An arginine on a helix near the target's C-terminus sat in the middle of the site, approached by backbone groups from two light-chain loops. The target was a VRR-NUC domain-containing protein from Thermodesulfobacteriota, and the binder was an antibody Fv, numbered sequentially along each chain. All structures and effects on binding described here were computational estimates, and none was measured.

Target: MKNQTPLESWEQEQFFRWVISNQIRIPELQLANGSMNGIRVSPSLRARLKGQGLRPGVPDIDLPVRRGECCGLRIEMKRKAGGTVSAEQKRFHELLRSQGYRVEVCRGWREAVAVVRDYLGV

Starting Fv: VH: QVQLQESGPGLVKPSQTLSLTCTVSGYSISGGYSWNWIRQHPGKGLEWIGYIYYSGSTEYNPSLKSRVTISRDTSKNQFSLKLSSVTAADTAVYYCARPQKGLNYWGQGTLVTVSS VL: DVVMTQSPLSLPVTLGQPASISCRSSQSLESSDDVALIEWFQQRPGQSPRLLIYGVSKRASGVPDRFSGSGSGTDFTLKISRVEAEDVGVYYCYQRTLEFSTFGQGTKLEIK

Computed backbone of the complex, before any changes:
């Protein structure tokens, strides 16, 4: 019962709690947003969302802020233990990097915060 | 390529205010990143003084906070350090620095001596 | 206040041999409101500090692969797999949060 690895969704929630807590000091955090790829929905709703542009492989977190030669940062959130980067995710990551995005796979919210701070230079 | 250069008086009398400027080329200081001051005492290690974030927010080393002001002049692409009420203990080489994938860009440093 | 303590403070090494420097924080660098970033610097005689490692274990641009970093919690390590003559200098660990940054006291690496 104790020591269960937290879900990706819990990790993403903690990440966005940190974002909200710091977005006055770091104004560009107000641009950080999350993908809905990981939510559970009915098959009919998922089919409609796919018809509206929901794509497999899109990273979970988007920070559309330029730094250096990068035009933005994308983060794939994973649980601290378990979870893999799928072939769809790998292909999407490669395409994003070819367009000047920095793409990172983060295991847990603390790693995602470290990546964001490193990217922003703060 | 981003370059940082410290400038200011090399000699300051006790009780006066130490004032240094970092001139930045190759990047606008209003475009991103934190802009840091760090010092190194003779024969001793490095000490972080504080930063100004490109948005204007500041954070200071608690041990120096009552005496430190970091500010910027975006029209000159410069950021500055003022340290008040100096003593001989403030003699150091002063560096400006900026992170990108760690604290990766440093100036060459300028020695400031506090002496009568 | 977070204190970063390095060991050893003086490190004589035979050319070609490995070297290891440890850095311990006085408090765990994990908190609910912030995350400390861990970095390592090299300062050669007469030069500005140079970033070697950021994010605990990532090499900075242009840093040879003989340098590596590791650690978690309160304990962090810089390793040099084969010391070369150009590695002479002082090495600093460094932690930074959004509000506060601290250097270790430095480790002077010397070649025998």
């Amino acid at each position: 019962m104790k020591n269960q690895t937290p879900l990706e969704s819990w990790e993403q929630e903690q990440f966005f709690r940190w974002v909200i807590s710091n977005q006055i000091r770091i104004p560009e955090l107000q641009l950080a947003n999350g993908s809905m790829n990981g939510i559970r929905v009915s098959p009919s709703l998922r089919a409609r969302l796919k018809g509206q542009g929901l794509r497999p492989g899109v990273p979970d977190i988007d920070l559309p802020v330029r730094r250096g030669e990068c035009c933005g940062l994308r983060i794939e959130m994973k649980r601290k233990a378990g979870g893999t980067v799928s072939a769809e995710q790998k292909r999407f990551h490669e395409l994003l990097r070819s367009q000047g995005y920095r793409v990172e796979v983060c295991r847990g919210w603390r790693e995602a915060v470290a990546v964001v701070r490193d990217y922003l230079g703060v | 390529q981003v370059q940082l250069q410290e400038s200011g008086p090399g000699l300051v009398k006790p009780s006066q205010t130490l004032s240094l400027t970092c001139t930045v080329s190759g990047y606008s200081i209003s475009g991103g990143y934190s802009w840091n001051w760090i010092r190194q005492h003779p024969g001793k290690g490095l000490e972080w003084i504080g930063y100004i974030y490109y948005s204007g927010s500041t954070e200071y080393n608690p041990s120096l906070k009552s005496r430190v002001t970091i500010s910027r002049d975006t029209s000159k692409n410069q950021f500055s350090l003022k340290l008040s009420s100096v003593t001989a203990a403030d003699t150091a080489v002063y560096y400006c620095a900026r992170p990108q994938k760690g604290l990766n860009y440093w100036g060459q440093g300028t020695l400031v001596t506090v002496s009568s | 206040d977070v204190v970063m303590t390095q060991s050893p403070l003086s490190l004589p090494v035979t050319l070609g041999q490995p070297a290891s420097i440890s850095c311990r924080s006085s408090q765990s660098l994990e908190s609910s409101d912030d995350v400390a970033l861990i970095e390592w610097f090299q300062q050669r005689p007469g030069q500005s500090p140079r970033l070697l490692i950021y994010g605990v274990s990532k090499r900075a641009s242009g840093v040879p692969d003989r340098f590596s970093g590791s650690g978690s919690g309160t304990d962090f390590t810089l390793k040099i797999s084969r010391v070369e003559a150009e590695d002479v200098g002082v090495y600093y660990c460094y932690q930074r949060t959004l509000e506060f940054s601290t250097f270790g006291q430095g480790t002077k690496l010397e070649i025998k």

That arginine was Arg117. Each design was built on, and compared with, the best one so far, the incumbent.

## Design 1

Heavy-chain G31H/Y51F came with light-chain R96I/L98E. Heavy-chain Gly31 and Tyr51 had only grazed the target. Light-chain Arg96 had hydrogen-bonded to target Arg117 and Val122, and light-chain Leu98 had packed against target Asn22, Ile26, Arg117 and Val122.

The variant showed far poorer predicted binding and was dropped. No reliable pose emerged. Putting a carboxylate against Ile26 and Val122 may have been costly, but no substitution could be singled out.

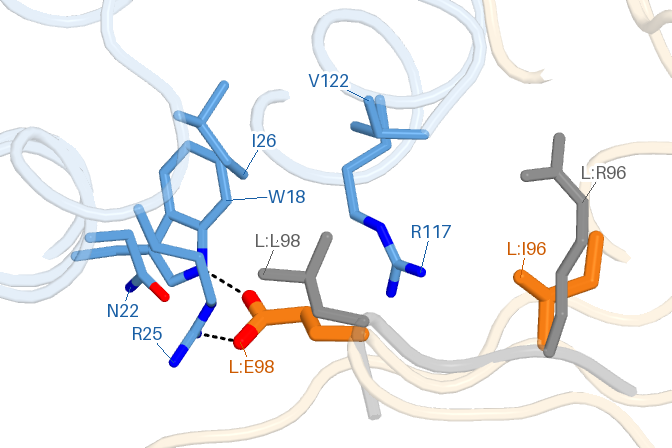
Light-chain R96I/L98E near target Ile26, Arg117 and Val122, with old side chains gray, new ones orange and target residues blue. The close-ups each come from a single predicted structure, whose polar contacts are dashed; a bond that most other predictions lack is treated as absent in the text.

## Design 2

Light-chain L98F alone changed the leucine lying among target Asn22, Ile26, Arg117 and Val122.

Carrying it, the binder was predicted to bind far worse than the incumbent, which stayed. Again the pose was uncertain. Phenylalanine is also hydrophobic, so I suspect shape mattered, with a rigid ring fitting badly where a branched aliphatic chain had fitted.

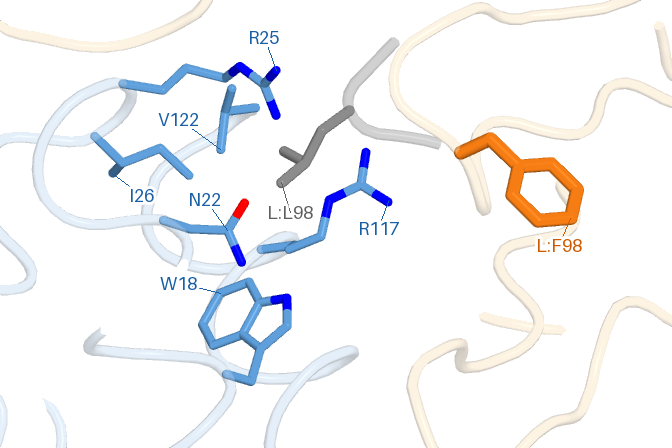
Light-chain L98F, superposed on the earlier pose, among target Asn22, Ile26, Arg117 and Val122.

## Design 3

Heavy-chain Y54F removed the hydroxyl from a tyrosine that both packed against and hydrogen-bonded to target Glu28.

This left predicted binding essentially unmoved, and the tyrosine stayed. The new ring still lay against Glu28, without the hydrogen bond, which had perhaps been worth little more than a bond to water.

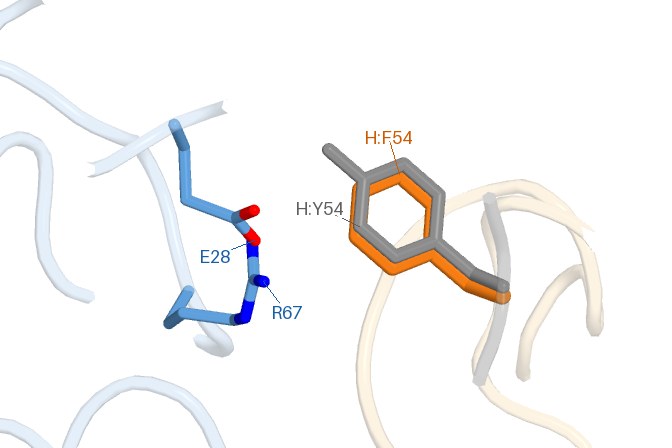
Heavy-chain Y54F beside target Glu28 and Arg67.

## Design 4

Heavy-chain S55T added a methyl group to a serine resting on target Pro27.

The computed outcome was a gain, making this the incumbent. Threonine kept the Pro27 contact, and light-chain Leu98 now also packed against target Arg25. The methyl plausibly offered the proline ring more nonpolar surface.

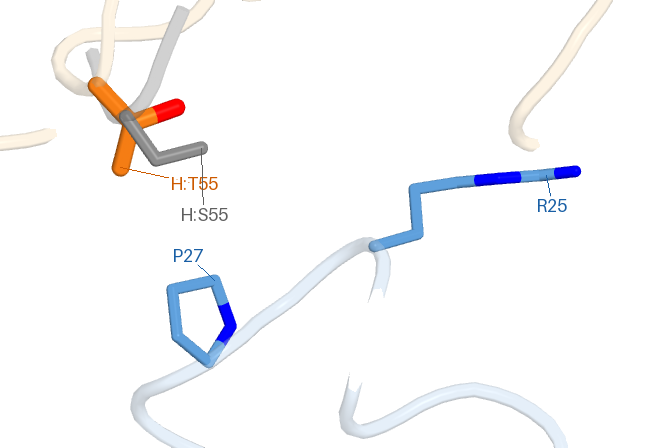
Heavy-chain S55T beside target Arg25 and Pro27.

## Design 5

Heavy-chain E59K/P99D came with light-chain S32N/T97G. Heavy-chain Glu59 had skimmed target Arg25, and heavy-chain Pro99 had packed on target Gly121. Light-chain Ser32 had brushed target Trp109 and Arg110, while the light-chain Thr97 backbone had bonded to target Arg117.

This variant was modelled as binding less tightly and was set aside. The lysine brought positive charge near Arg25, the asparagine remained marginal, and the aspartate and glycine made only faint contact. Light-chain Val35 also lost its bond to Arg117, though light-chain Arg96 gained one. Repulsion and looser loops could both have contributed.

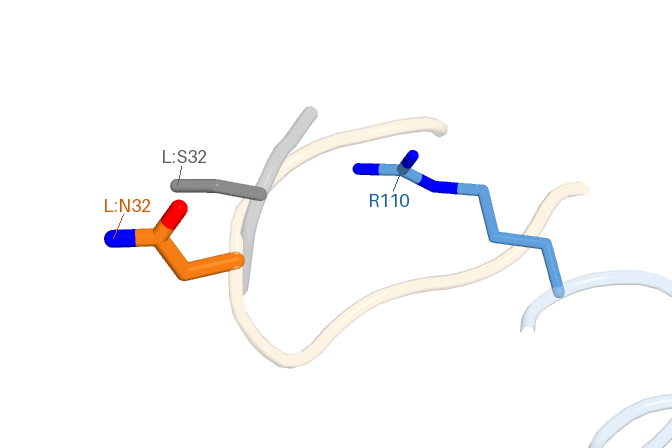
Light-chain S32N beside target Arg110.

## Design 6

Heavy-chain K101Y replaced a CDR-H3 lysine that lay against target Arg102 and bonded through its backbone to target Asp118.

The variant showed better predicted binding and became the incumbent. Tyrosine packed against target Arg102, Asp118 and Tyr119, hydrogen-bonded to Arg102 and made a backbone-to-backbone bond with Asp118. It probably helped to exchange a positive charge beside an arginine for a broad, neutral ring.

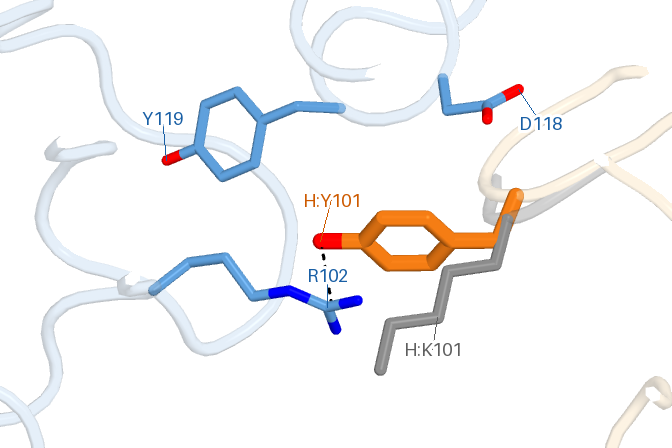
Heavy-chain K101Y against target Arg102, Asp118 and Tyr119.

## Design 7

Light-chain S31T altered a serine whose backbone bonded to target Arg110.

With it, the binder was expected to bind much like the incumbent, so serine stayed. The bond persisted, as one would anticipate for a main-chain contact. A new hydrogen bond between light-chain Asp34 and target Trp18 brought no evident benefit.

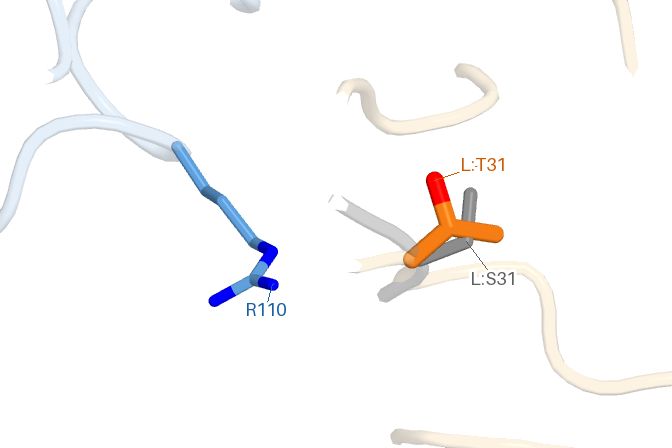
Light-chain S31T beside target Arg110.

## Design 8

Heavy-chain Y101F removed the hydroxyl from the tyrosine that bonded to target Arg102 and packed there and on target Asp118 and Tyr119.

Predicted binding basically went nowhere, and tyrosine was retained. Phenylalanine lost the Arg102 hydrogen bond but preserved the packing and the backbone bond. The earlier gain therefore seemed to come from the ring, or from removing the charge, more than from the hydroxyl.

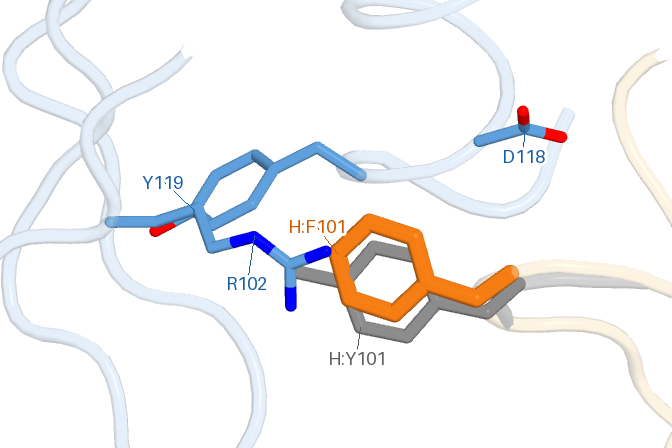
Heavy-chain Y101F against target Arg102, Asp118 and Tyr119.

## Design 9

Heavy-chain E59Y came with light-chain L29S/K58R/E99D. Heavy-chain Glu59 had formed a salt bridge with target Arg25, against which light-chain Glu99 packed. Light-chain Lys58 had grazed target Val115, and light-chain Leu29 had made no lasting contact.

Against the incumbent, the computed result was a gain, and all four were carried forward. Heavy-chain Tyr59 packed on Arg25 while light-chain Asp99 took over the salt bridge. Light-chain Arg58 paired with target Glu104, despite lying near target Arg102, and light-chain Ser29 stayed clear. Either the rearrangement around Arg25 or the Glu104 bridge could have been responsible.

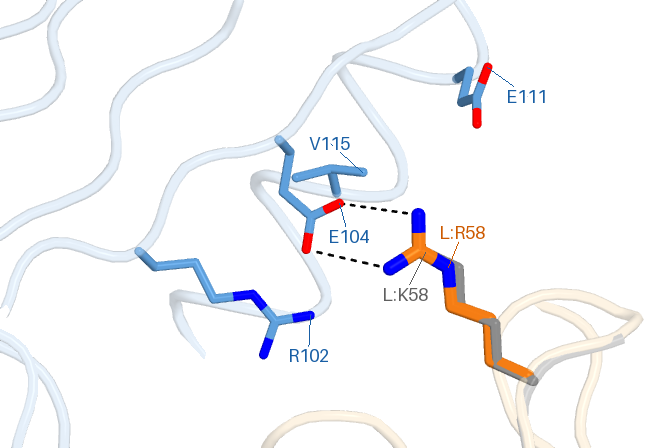
Light-chain K58R near target Arg102, Glu104, Glu111 and Val115.

## Design 10

Heavy-chain S34G removed a serine that bonded to the backbone of target Gly121 through both its hydroxyl and its main chain.

The variant was predicted to bind less tightly and was discarded. Glycine kept just the main-chain bond. Heavy-chain Gln100 and Tyr101 also lost their hydrogen bonds to target Tyr119 and Arg102, respectively, suggesting that the serine had helped seat CDR-H3.

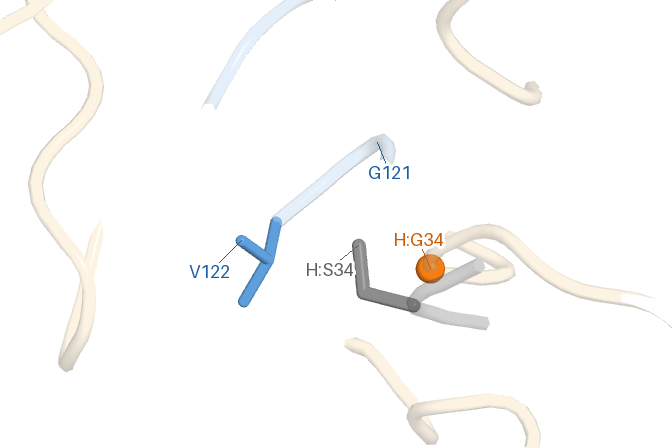
Heavy-chain S34G beside target Gly121 and Val122.

## Design 11

Heavy-chain Y33F/P99S/G102D came with light-chain Y54D. Heavy-chain Tyr33 had packed on target Arg67 and Leu120 and bonded to the target's Gly68 backbone, and heavy-chain Pro99 had rested on target Gly121. Heavy-chain Gly102 had skimmed target Asp118, against which light-chain Tyr54 packed.

The variant showed much poorer predicted binding and was abandoned. It gave no dependable pose. Introducing two carboxylates near Asp118 was my main suspect, though neither was tested alone.

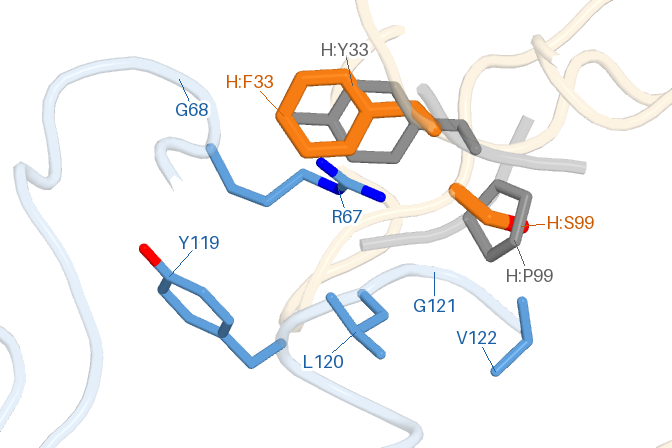
Heavy-chain Y33F/P99S near target Arg67, Gly68, Leu120 and Gly121.

## Design 12

Light-chain L37V shortened a leucine packed against target Ala114 and Arg117.

Carrying valine, the binder was expected to bind worse, so leucine stayed. Valine touched the same residues, but several heavy-chain contacts shifted, including the loss of Tyr53 packing on target Ile26. The shorter side chain may have filled the space less well and let the Fv settle differently.

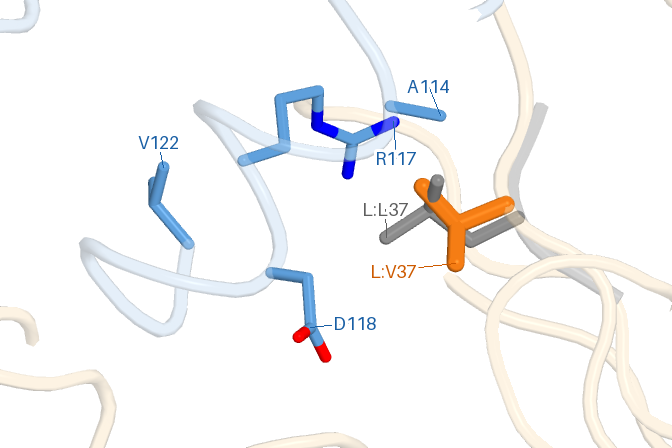
Light-chain L37V against target Ala114 and Arg117.

## Design 13

Heavy-chain Y33M replaced the tyrosine that packed on target Arg67 and Leu120 and bonded to target Gly68.

This moved predicted binding neither up nor down appreciably, and the incumbent stood. Methionine retained only the Arg67 packing, but heavy-chain Tyr27 now packed against Gly68 and bonded to its backbone, possibly compensating.

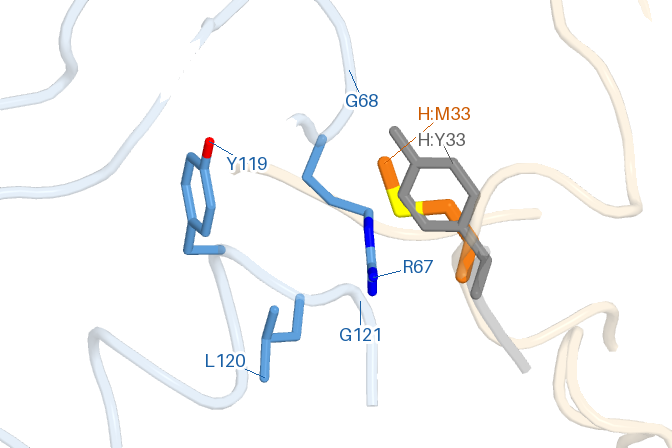
Heavy-chain Y33M near target Arg67, Gly68 and Leu120.

## Design 14

Heavy-chain Y53H changed a tyrosine that packed against target Ile26, Glu28 and Val122 and hydrogen-bonded to target Glu28 and Arg67.

The computed outcome was a loss, and tyrosine stayed. Histidine merely brushed target Arg25, Ile26 and Val122, and light-chain Arg96 lost its backbone bond to target Arg117. The smaller, more polar ring apparently could neither cover the hydrophobic patch nor reach the charged pair.

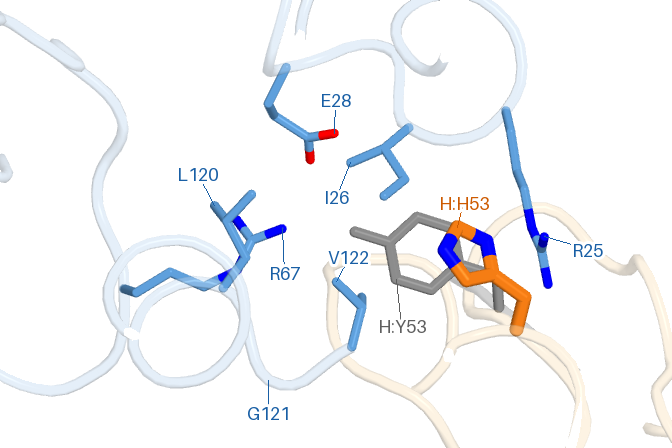
Heavy-chain Y53H among target Ile26, Glu28, Arg67 and Val122.

## Design 15

Heavy-chain Y54F/Y59G came with light-chain E30Q/D99E. Heavy-chain Tyr54 had packed against and bonded to target Glu28, and the light-chain Glu30 backbone had bonded to target Arg110. Heavy-chain Tyr59 and light-chain Asp99 had held target Arg25 by packing and a salt bridge.

This variant was modelled as binding far less tightly and was rejected. The phenylalanine still packed on Glu28 and the glutamine kept the Arg110 bond, but the glycine made no stable contact and the glutamate scarcely reached Arg25. Since Y54F alone had earlier been neutral, releasing Arg25 seemed the likeliest cause.

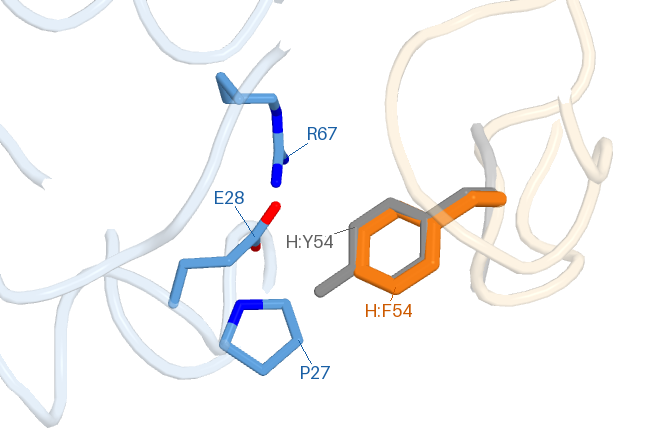
Heavy-chain Y54F near target Pro27, Glu28 and Arg67.

## What the target wanted

The best overall was design 9, combining heavy-chain S55T/E59Y/K101Y with light-chain L29S/K58R/E99D. It had a confidently modelled interface and was predicted to bind far better than the starting Fv.

Final Fv: VH: QVQLQESGPGLVKPSQTLSLTCTVSGYSISGGYSWNWIRQHPGKGLEWIGYIYYTGSTYYNPSLKSRVTISRDTSKNQFSLKLSSVTAADTAVYYCARPQYGLNYWGQGTLVTVSS VL: DVVMTQSPLSLPVTLGQPASISCRSSQSSESSDDVALIEWFQQRPGQSPRLLIYGVSRRASGVPDRFSGSGSGTDFTLKISRVEAEDVGVYYCYQRTLDFSTFGQGTKLEIK

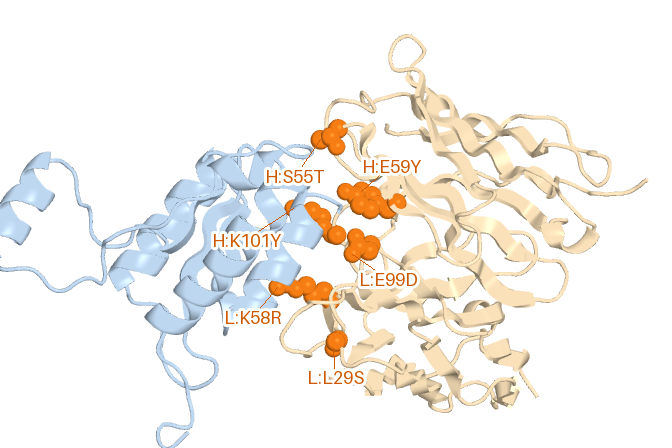
The final complex, with the target pale blue, the binder pale orange and side chains differing from the start as orange spheres.

The predictions favored leucines at light-chain 37 and 98 around target Arg117, which was held by backbone bonds from light-chain Val35, Arg96 and Thr97. In the heavy chain they favored Tyr53 across target Ile26, Glu28 and Val122, Ser34 at target Gly121, Thr55 on target Pro27, and an aromatic ring at 101 against target Arg102 and Tyr119. As a group, heavy-chain Tyr59 and light-chain Asp99 at target Arg25, with light-chain Arg58 at target Glu104, were also favored.

Hydroxyls at heavy-chain 54 and 101 appeared dispensable, and heavy-chain 33 and light-chain 31 tolerated the single substitutions tried. The predictions argued against a ring at light-chain 98 and against shrinking light-chain 37 or heavy-chain 34 and 53. More tentatively, they discouraged positive charge or lost contact at target Arg25, and added acids near target Asp118.